A tryptophan on a loop of spermidine acetyltransferase, an enzyme from Pseudomonadota, is the landmark of this binding site. Around it lie a cluster of aspartates and a helix bearing aromatic side chains. The binder is an antibody Fv, with VH and VL domains that both reach the tryptophan. All structures and outcomes here are predicted by computer, not measured in an experiment.

Target sequence: MIELRTITRDDWETCIDLKVARHQAHFVASNLYSLAQSRFLPGFRAVGIHHGGRMVGFALYGPDADDGHYWLYRLMIDRRYQGKGHGRAALQRIIASVRRTRRRSDRLMVAYAVDNDVARQLYRDAGFVEQGLAPWGETMACLMLPEPSHRSGTVAGAPGGRAAHGVPA

Starting design: VH: EVQLVQSGAEVKKPGSSVKVSCKASGGSFSSHEISWVRQAPGQGLEWMGGIIPIGDFTNYAQKFQGRVTITADESTSTAYMELSSLRSEDTAVYYCARDQRGYFFSFYSWGQGTLVTVSS VL: NFMLTQPHSVSESPGKTVTISCTRSSGDDIGSFFYWYQQRPGSAPTTVIYRNKNPPSGVPDRFSGSIDSSSNSASLTISGLKTEDEADYYCQSADEDELRTVFGGGTKLTVL

Co-folded model of the target and the binder:
């Protein structure tokens, strides 16, 4: 079962040792960088993705300072644990987390490279709808999140294990 | 649309200091990284350092450590770069730049540049 | 610490394709991103490739970026070369361990 847990002093070293495959590194920042950045992002959560008591991945998400919407900035699964549906399961847990904790935002946003078909399929299967190109040239996609008493009917498709800004092998 | 507007050109004597301003508009200020990059005549781009205002966090390139001070005023959305003990080699155009969402050092928005001339 | 190495200059005829390389000097740094900037004389730099391969809005489709992880390098490719592409081009990447960044030395593109 996938669980999201806040990174602590006791497991941050485990987190920064998680790596995507070498050929995927150009899609996602290192966890060291993301943890350092998270200290300057009010309202963002930096979480370990746990399966069976083991940290298998990392995510960084929260309310963006420029537009006020929730964004998934980072989602990665360590290369040793990819291909097992963990990325898809983590994404569902992140969506649930945002539904419970969001303020003044009705959506979760993501961006990915236009040729990142695995990321595109992962987010499409979760109900994200593409909204065209961001000013910086990535594809933007959006998941609408209705009132807390309503449930989005969007459910991810088949497991893939791919990260938002990295392509797992 | 983020815009960065810098202070005007300056002429300075060796041994003095210069303080260049960079006013940001069109986006949030405090949780973004503002960097300073210089370019001497005929030379390439050189990162000097940057600030993340919300944490008052600064980091400087080793070459400039001890001579550069970068600050921010959140009330005016303005970053400052002060370079001390000026030499003729510090004659350059000084740029500020701001990150794009999600990644520091992604210098997406650039100021117009400020020429600082150091001459005796 | 690492360095970014670019050729000092490249030249090519209008309509042709040019590729500018940027090689990182050290490390199996898996999380690095490369950015490319164009600078025309007398102007501030502008971003032409964001995070490895994404041309920002307003950048012509003939600009593309690529990464070769086996050689720890990035490339900027300009197809259908036009005289207005004559400029200096800089790559840039961050030093994750020190939370610092580095520019390449720059490449002067001449369009003959």
């Amino acid at each position: 079962m996938i669980e999201l847990r806040t990174i602590t002093r006791d497991d941050w070293e485990t987190c920064i040792d998680l790596k995507v495959a070498r050929h995927q590194a150009h899609f996602v920042a290192s966890n060291l960088y993301s943890l350092a950045q998270s200290r300057f992002l009010p309202g963002f959560r930096a979480v370990g993705i746990h399966h069976g008591g083991r940290m298998v991945g990392f995510a960084l998400y929260g309310p963006d300072a420029d537009d006020g919407h929730y964004w998934l900035y980072r989602l990665m699964i360590d290369r040793r644990y990819q291909g097992k549906g963990h990325g898809r399961a983590a994404l569902q847990r992140i969506i649930a987390s945002v539904r419970r904790t969001r303020r003044r935002s009705d959506r979760l946003m993501v961006a990915y490279a236009v040729d990142n078909d695995v990321a595109r399929q992962l987010y499409r299967d979760a109900g994200f709808v593409e909204q065209g190109l961001a000013p910086w040239g990535e594809t933007m996609a959006c998941l609408m999140l209705p009132e807390p008493s309503h449930r989005s009917g969007t459910v991810a498709g088949a497991p893939g294990g791919r990260a938002a800004h990295g392509v797992p092998a | 649309e983020v815009q960065l507007v810098q202070s005007g050109a300056e002429v300075k004597k060796p041994g003095s200091s210069v303080k260049v301003s960079c006013k940001a508009s069109g986006g949030s200020f405090s949780s973004h990284e503002i960097s300073w990059v210089r370019q001497a005549p005929g030379q390439g781009l050189e990162w000097m350092g940057g600030i993340i205002p919300i944490g008052d966090f600064t980091n400087y390139a080793q070459k400039f450590q001890g001579r550069v001070t970068i600050t921010a005023d959140e009330s005016t959305s303005t970053a400052y770069m002060e370079l001390s003990s000026l030499r003729s080699e510090d004659t350059a155009v000084y740029y500020c730049a701001r990150d794009q969402r999600g990644y520091f050092f992604s210098f997406y928005s650039w100021g117009q540049g400020t020429l600082v001339t150091v001459s005796s | 610490n690492f360095m970014l190495t670019q050729p000092h200059s490249v030249s090519e005829s209008p309509g042709k394709t040019v590729t500018i390389s940027c090689t990182r000097s050290s490390g199996d740094d898996i999380g690095s991103f490369f950015y490319w900037y164009q600078q025309r004389p007398g102007s501030a730099p502008t971003t032409v490739i964001y995070r490895n391969k994404n041309p920002p809005s307003g950048v012509p489709d003939r600009f593309s970026g690529s990464i070769d992880s086996s050689s720890n390098s990035a490339s900027l490719t300009i197809s259908g070369l036009k005289t207005e592409d004559e400029a200096d081009y800089y790559c840039q990447s961050a030093d994750e361990d020190e939370l610092r960044t580095v520019f390449g030395g720059g490449t002067k593109l001449t369009v003959l």

Numbering runs sequentially along each chain and follows no antibody scheme. Binder residues carry a VH or VL label, and unlabelled residues belong to the target. Each trial makes replacements in the template, the best design so far, and is judged against it.

Trial 1, VH Phe104Thr/VL Arg51His, is strongly disfavored by the calculation. In the starting design, VH Phe104 rests against Gln37 and Phe40, while VL Arg51 forms a salt bridge with Glu138 and a hydrogen bond to the Phe27 backbone. The variant cannot be placed reliably on the target, so the loss of a broad ring and a long charged side chain is only a plausible explanation.

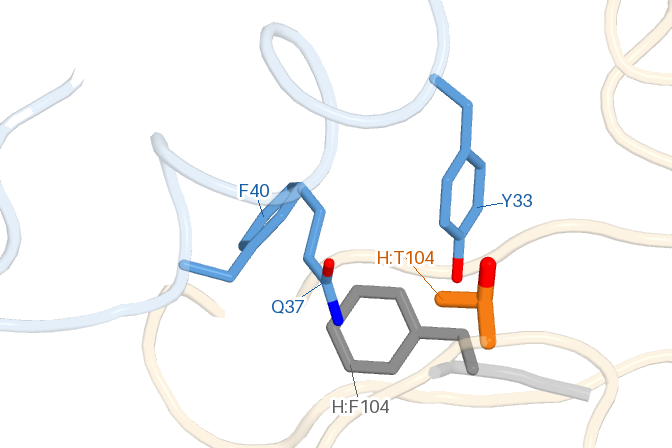
VH Phe104Thr is overlaid on the template's pose near Tyr33, Gln37 and Phe40, with the old side chain gray, the new one orange and the target blue. Throughout, dashed lines are the polar contacts of just the one model drawn; the discussion ignores those that don't recur across predictions.

Trial 2 makes VH Gln100Trp/Phe104Leu, which the calculation also strongly disfavors. The template's VH Gln100 lies against Trp136, where a tryptophan might be too bulky, and leucine may cover Gln37 and Phe40 less well than phenylalanine. Again the predicted arrangement is too uncertain to show what the new side chains do.

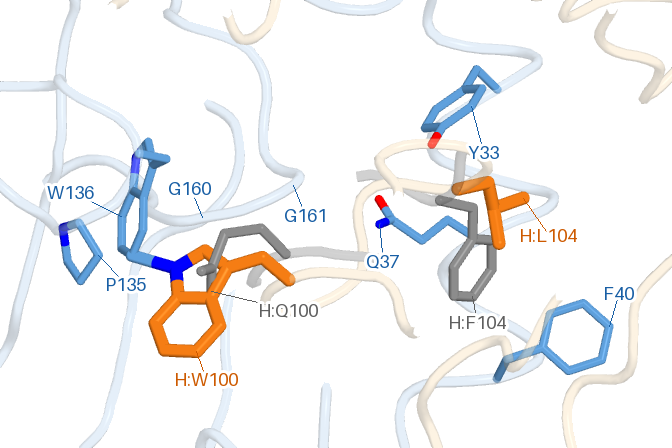
VH Gln100Trp/Phe104Leu is shown with target residues including Tyr33, Gln37, Phe40 and Trp136.

In trial 3, VH Tyr108Asn/VL Pro56Leu is disfavored. VH Tyr108 covers Pro135 and Trp136 and hydrogen-bonds to the Pro135 backbone, whereas the shorter asparagine makes no lasting contact. VL Leu56 still meets Trp136 as the proline does, making the missing ring the likelier cause.

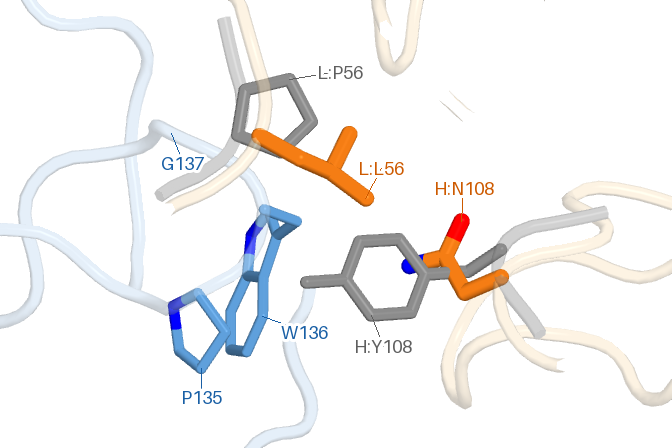
VH Tyr108Asn/VL Pro56Leu appears beside Pro135, Trp136 and Gly137.

Trial 4 brings VL Tyr50Ala/Glu96Gln, and the calculation disfavors it. Shortening the framework residue VL Tyr50 removes most of its contact with Trp136, and VH Tyr108 loses its hold on that ring too. VL Gln96 leans on Tyr33 but gives up the glutamate's hydrogen bond to Ser30. Either loss could matter.

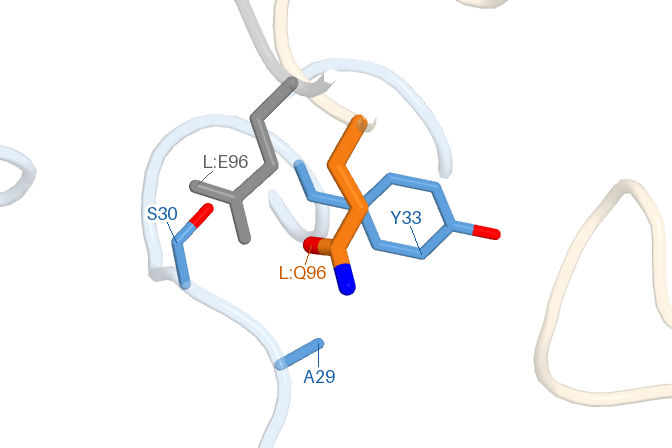
VL Glu96Gln is drawn with Ala29, Ser30 and Tyr33.

Trial 5, VH Ile54Tyr/VL Leu99Phe, is favored by the calculation. VH Tyr54, in CDR-H2, keeps the isoleucine's partners, Phe40 and Pro42. VL Phe99, in CDR-L3, keeps Tyr33 and also reaches Ala36. Flat rings may fit these aromatic patches better than branched side chains, though their separate contributions are unknown. Both replacements enter the template.

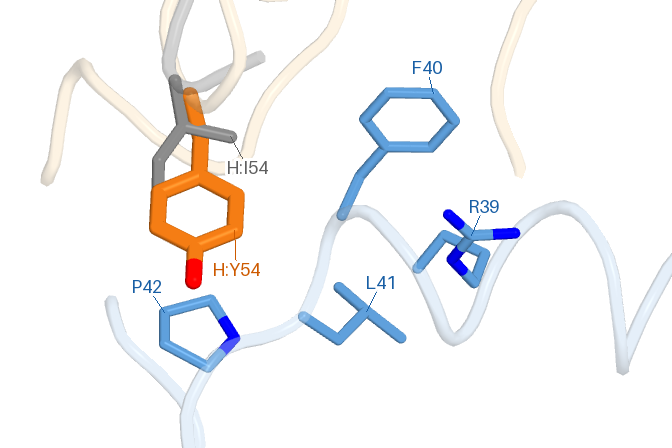
VH Ile54Tyr is shown beside the target stretch from Arg39 to Pro42.

For trial 6, VH Phe104Leu/VL Lys53Ser comes out disfavored. VH Leu104 keeps the backbone hydrogen bond to Tyr33, but its side chain settles on that residue in place of Gln37 and Phe40. VL Ser53 loses the lysine's salt bridge to Asp115 and its contacts with His26. Packing and charge pairing thus suffer together.

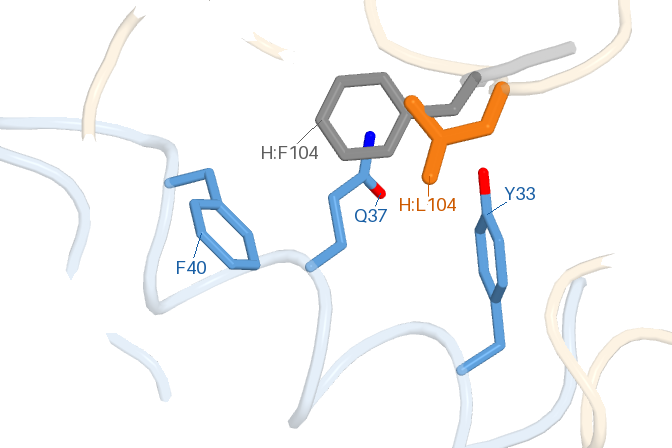
VH Phe104Leu appears with Tyr33, Gln37 and Phe40.

Trial 7 introduces VH Tyr103Ser/VL Arg51Leu and is disfavored by a wide margin. VH Tyr103 lies against Ala29, Tyr33 and Arg74 and hydrogen-bonds to the arginine. Serine offers only a backbone hydrogen bond to Gln37, while VH Gly102 loses its own. VL Leu51, being nonpolar, cannot replace the bonds to Glu138 and the Phe27 backbone.

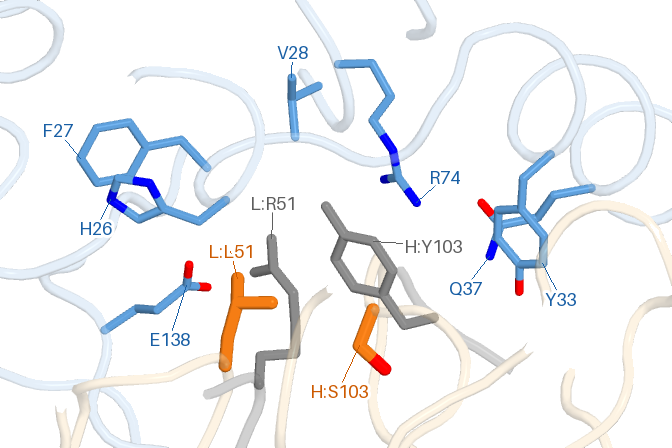
VH Tyr103Ser/VL Arg51Leu is shown among target residues including Phe27, Tyr33, Gln37, Arg74 and Glu138.

Trial 8 makes VH Arg101Lys/Phe105Leu, which the calculation favors. VH Lys101 preserves the salt bridges to Asp64 and Asp67 and the packing on Trp71, and adds contact with Tyr73 and Trp136. Its smaller charged tip may fit more easily among these rings. Neither side chain at VH 105 touches the target consistently, but an indirect effect on CDR-H3 remains possible. Both replacements are carried forward.

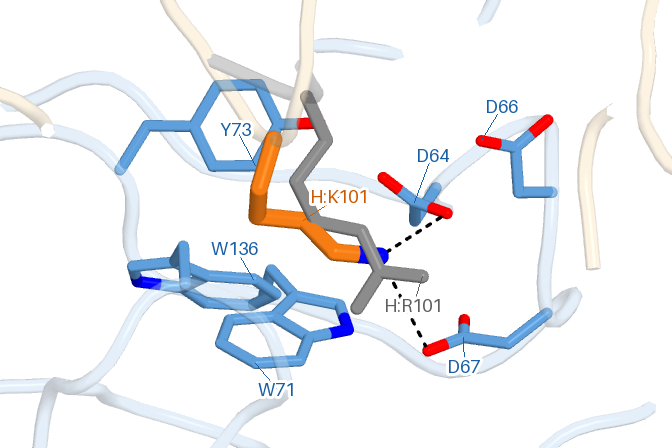
VH Arg101Lys is drawn with Asp64, Asp66, Asp67, Trp71, Tyr73 and Trp136.

In trial 9, VH Ser28Gly/Gly102Thr is strongly disfavored. VH Gly28 bonds through its backbone to Ala65 and Asp66 but lacks the serine's packing. VH Thr102 keeps the backbone bonds to Gln37 and Arg74 and presses on Tyr73, which VH Lys101 no longer contacts. A branched residue may crowd this part of the loop, though the contacts hardly explain so large a drop.

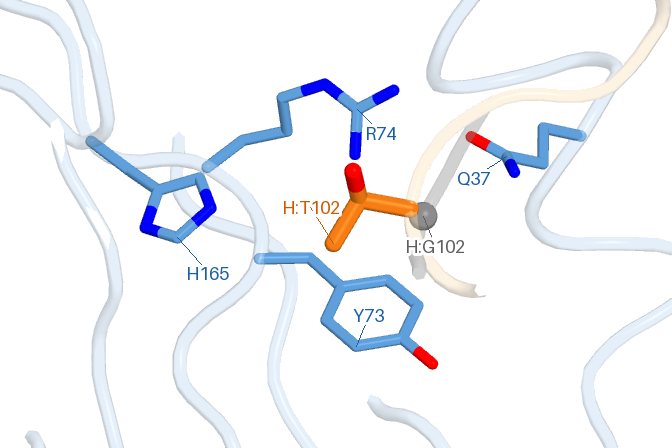
VH Gly102Thr appears near Gln37, Tyr73 and Arg74.

Trial 10, VH Tyr103Phe/VL Phe33Tyr, is heavily disfavored by the calculation. Without the hydroxyl, VH Phe103 loses the hydrogen bond to Arg74 and only grazes its surroundings, and VH Gly102 lets go of Arg74 as well. VL Tyr33 gains hydrogen bonds to the backbones of Phe27 and Val28. This suggests that the VH hydroxyl helps position the loop, although the trial does not isolate it.

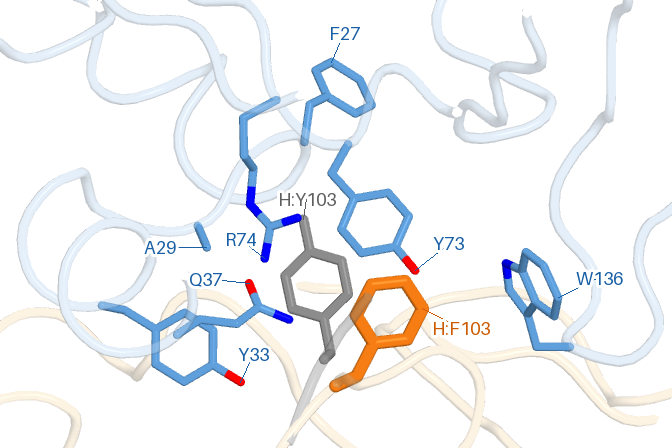
VH Tyr103Phe is shown with target residues including Tyr33, Gln37, Arg74 and Trp136.

Trial 11 tries VH His32Arg/VL Phe99Leu, and the calculation disfavors the pair. VH Arg32 exchanges the histidine's hydrogen bond to Asp66 for salt bridges with Asp64 and Asp66. However, VH Arg98 loses its bridge to Asp66 and VH Lys101 its bridge to Asp67, as if the positive charges were competing. VL 99, back to leucine, only brushes Tyr33.

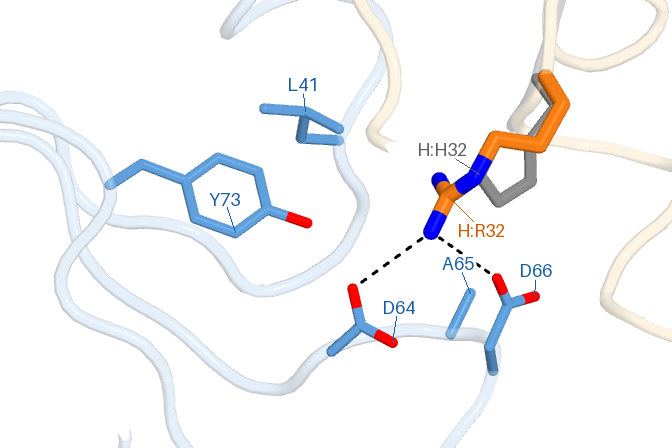
VH His32Arg is drawn near Asp64, Ala65 and Asp66.

In trial 12, VH Ile52Met/VL Phe33Ile is disfavored. VH Met52 maintains contact with Phe40. The clearer change is at VL 33, where the ring spans Phe27, Val28 and Ala29 but isoleucine meets only His26. VL Arg51 and VL Asn52 also lose their bonds to Glu138 and His26, so the ring may help seat neighboring CDR-L2.

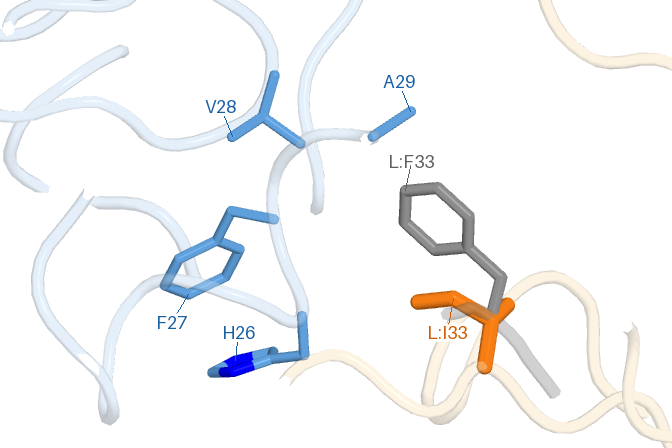
VL Phe33Ile appears alongside His26, Phe27, Val28 and Ala29.

Trial 13, VH Gln100Ile/Tyr108Phe, is neither favored nor disfavored. Both new side chains stay against Trp136, although VH Phe108 gives up the tyrosine's contacts with Pro135. Together with trial 3, this suggests that the ring at VH 108 matters more than its hydroxyl. The template is unchanged.

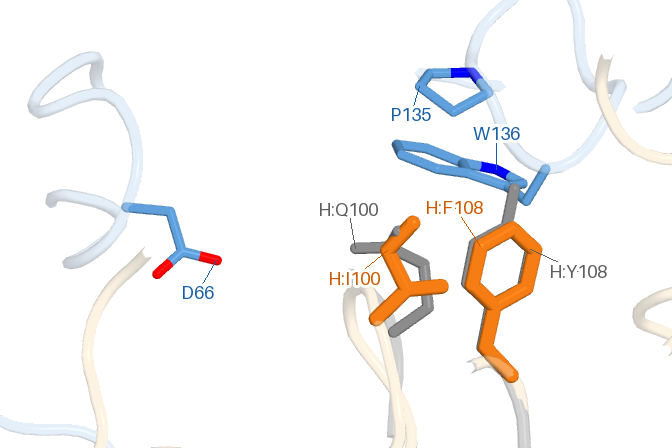
VH Gln100Ile/Tyr108Phe is shown with Asp66, Pro135 and Trp136.

Trial 14 makes VH His32Asn/VL Asn54His, which the calculation strongly disfavors. In the template, VH His32 hydrogen-bonds to Asp66, and VL Asn54 fits against Gly137 and Glu138. No dependable model of the variant complex emerges, so contacts cannot tell which replacement is responsible.

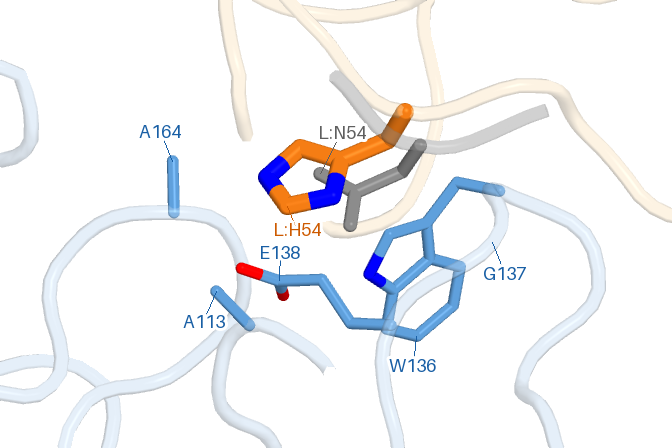
VL Asn54His is drawn near Ala113, Trp136, Gly137 and Glu138.

With trial 15, VL Lys53Ser/Pro55Arg, the calculation is about even. The salt bridge to Asp115 disappears, and VL Arg55 only skims Trp136 and Gly137, as the proline does. That bridge appears dispensable, which points to VH Phe104Leu as the likelier problem in trial 6, albeit on a different template. Neither replacement is kept.

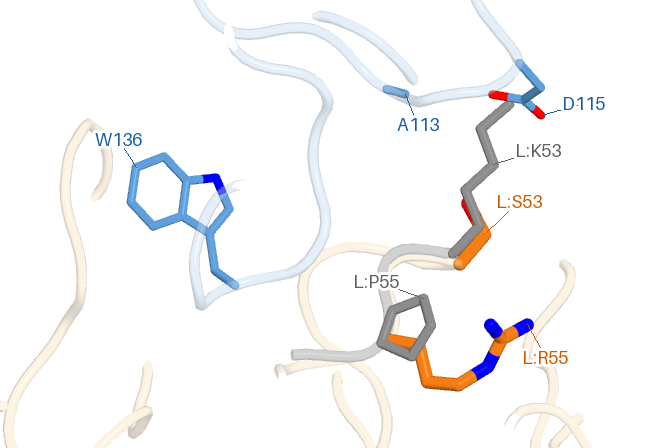
VL Lys53Ser/Pro55Arg appears with Ala113, Asp115 and Trp136.

Trial 16, VH Phe57Ile/Tyr103Trp, is strongly disfavored. VH Ile57 still touches Phe40. VH Trp103 lies against Arg74 without the tyrosine's hydrogen bond, and VH Gly102 loses its backbone bond to that arginine. As in trial 10, an aromatic ring alone seems insufficient, though the replacement at VH 57 may contribute.

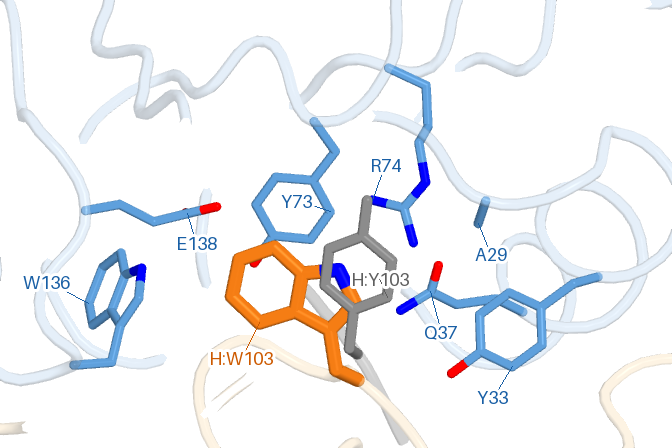
VH Tyr103Trp is shown among target residues including Tyr33, Tyr73, Arg74 and Trp136.

In trial 17, VH Tyr54Asn/VL Asp28Ile is disfavored by a large margin. VH Asn54 trades packing on Phe40 and Pro42 for a hydrogen bond to the Phe40 backbone. VL Ile28 loses the aspartate's salt bridge with Arg22 and finds no stable partner. The new hydrogen bond apparently cannot offset these losses.

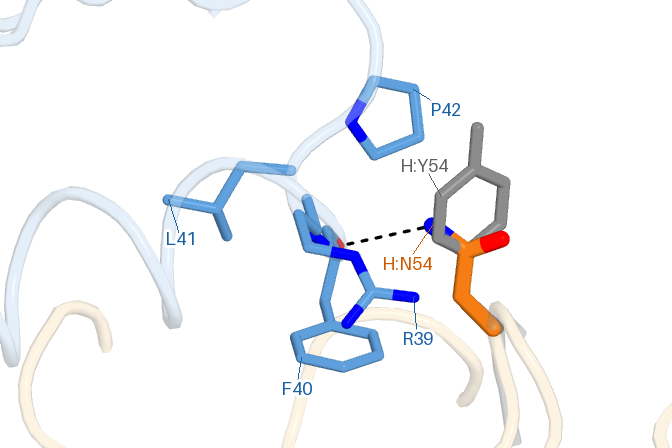
VH Tyr54Asn is drawn with Arg39, Phe40, Leu41 and Pro42.

The best design overall is the template from trial 8, carrying VH Ile54Tyr/Arg101Lys/Phe105Leu and VL Leu99Phe. The calculation favors it over the starting design and predicts its interface with confidence.

Final design: VH: EVQLVQSGAEVKKPGSSVKVSCKASGGSFSSHEISWVRQAPGQGLEWMGGIIPYGDFTNYAQKFQGRVTITADESTSTAYMELSSLRSEDTAVYYCARDQKGYFLSFYSWGQGTLVTVSS VL: NFMLTQPHSVSESPGKTVTISCTRSSGDDIGSFFYWYQQRPGSAPTTVIYRNKNPPSGVPDRFSGSIDSSSNSASLTISGLKTEDEADYYCQSADEDEFRTVFGGGTKLTVL

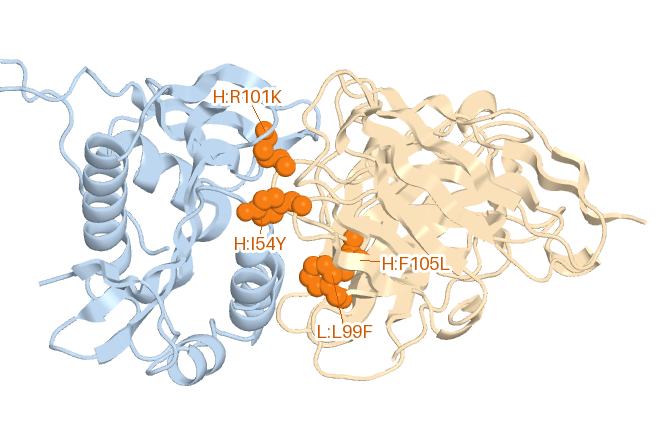
The whole final complex shows the target in pale blue, the binder in pale orange and the side chains that differ from the start as orange spheres.

So what does this target want? Because the replacements come in pairs, preferences at single positions are inferences. The predictions favor an interface built around CDR-H3, with a lysine at VH 101 that pairs with Asp64 and Asp67 amid aromatic rings. Next come a glycine at VH 102, a tyrosine at VH 103 to hydrogen-bond with Arg74, and a phenylalanine at VH 104 against Gln37 and Phe40.

Around that core, they favor aromatic side chains: VH 54 on Phe40 and Pro42, VL 99 on Tyr33, VL 33 across Phe27 to Ala29, and VH 108 and VL 50 on Trp136. They also support retaining VH His32 at Asp66, VL Arg51 and VL Asn54 at Glu138, and VL Asp28 at Arg22. The VH Tyr108 hydroxyl and the VL Lys53 salt bridge look optional.

The predictions weigh against replacing those rings with smaller side chains, enlarging VH Gly102, substituting even another aromatic for VH Tyr103, and adding positive charge beside aspartates that already have partners.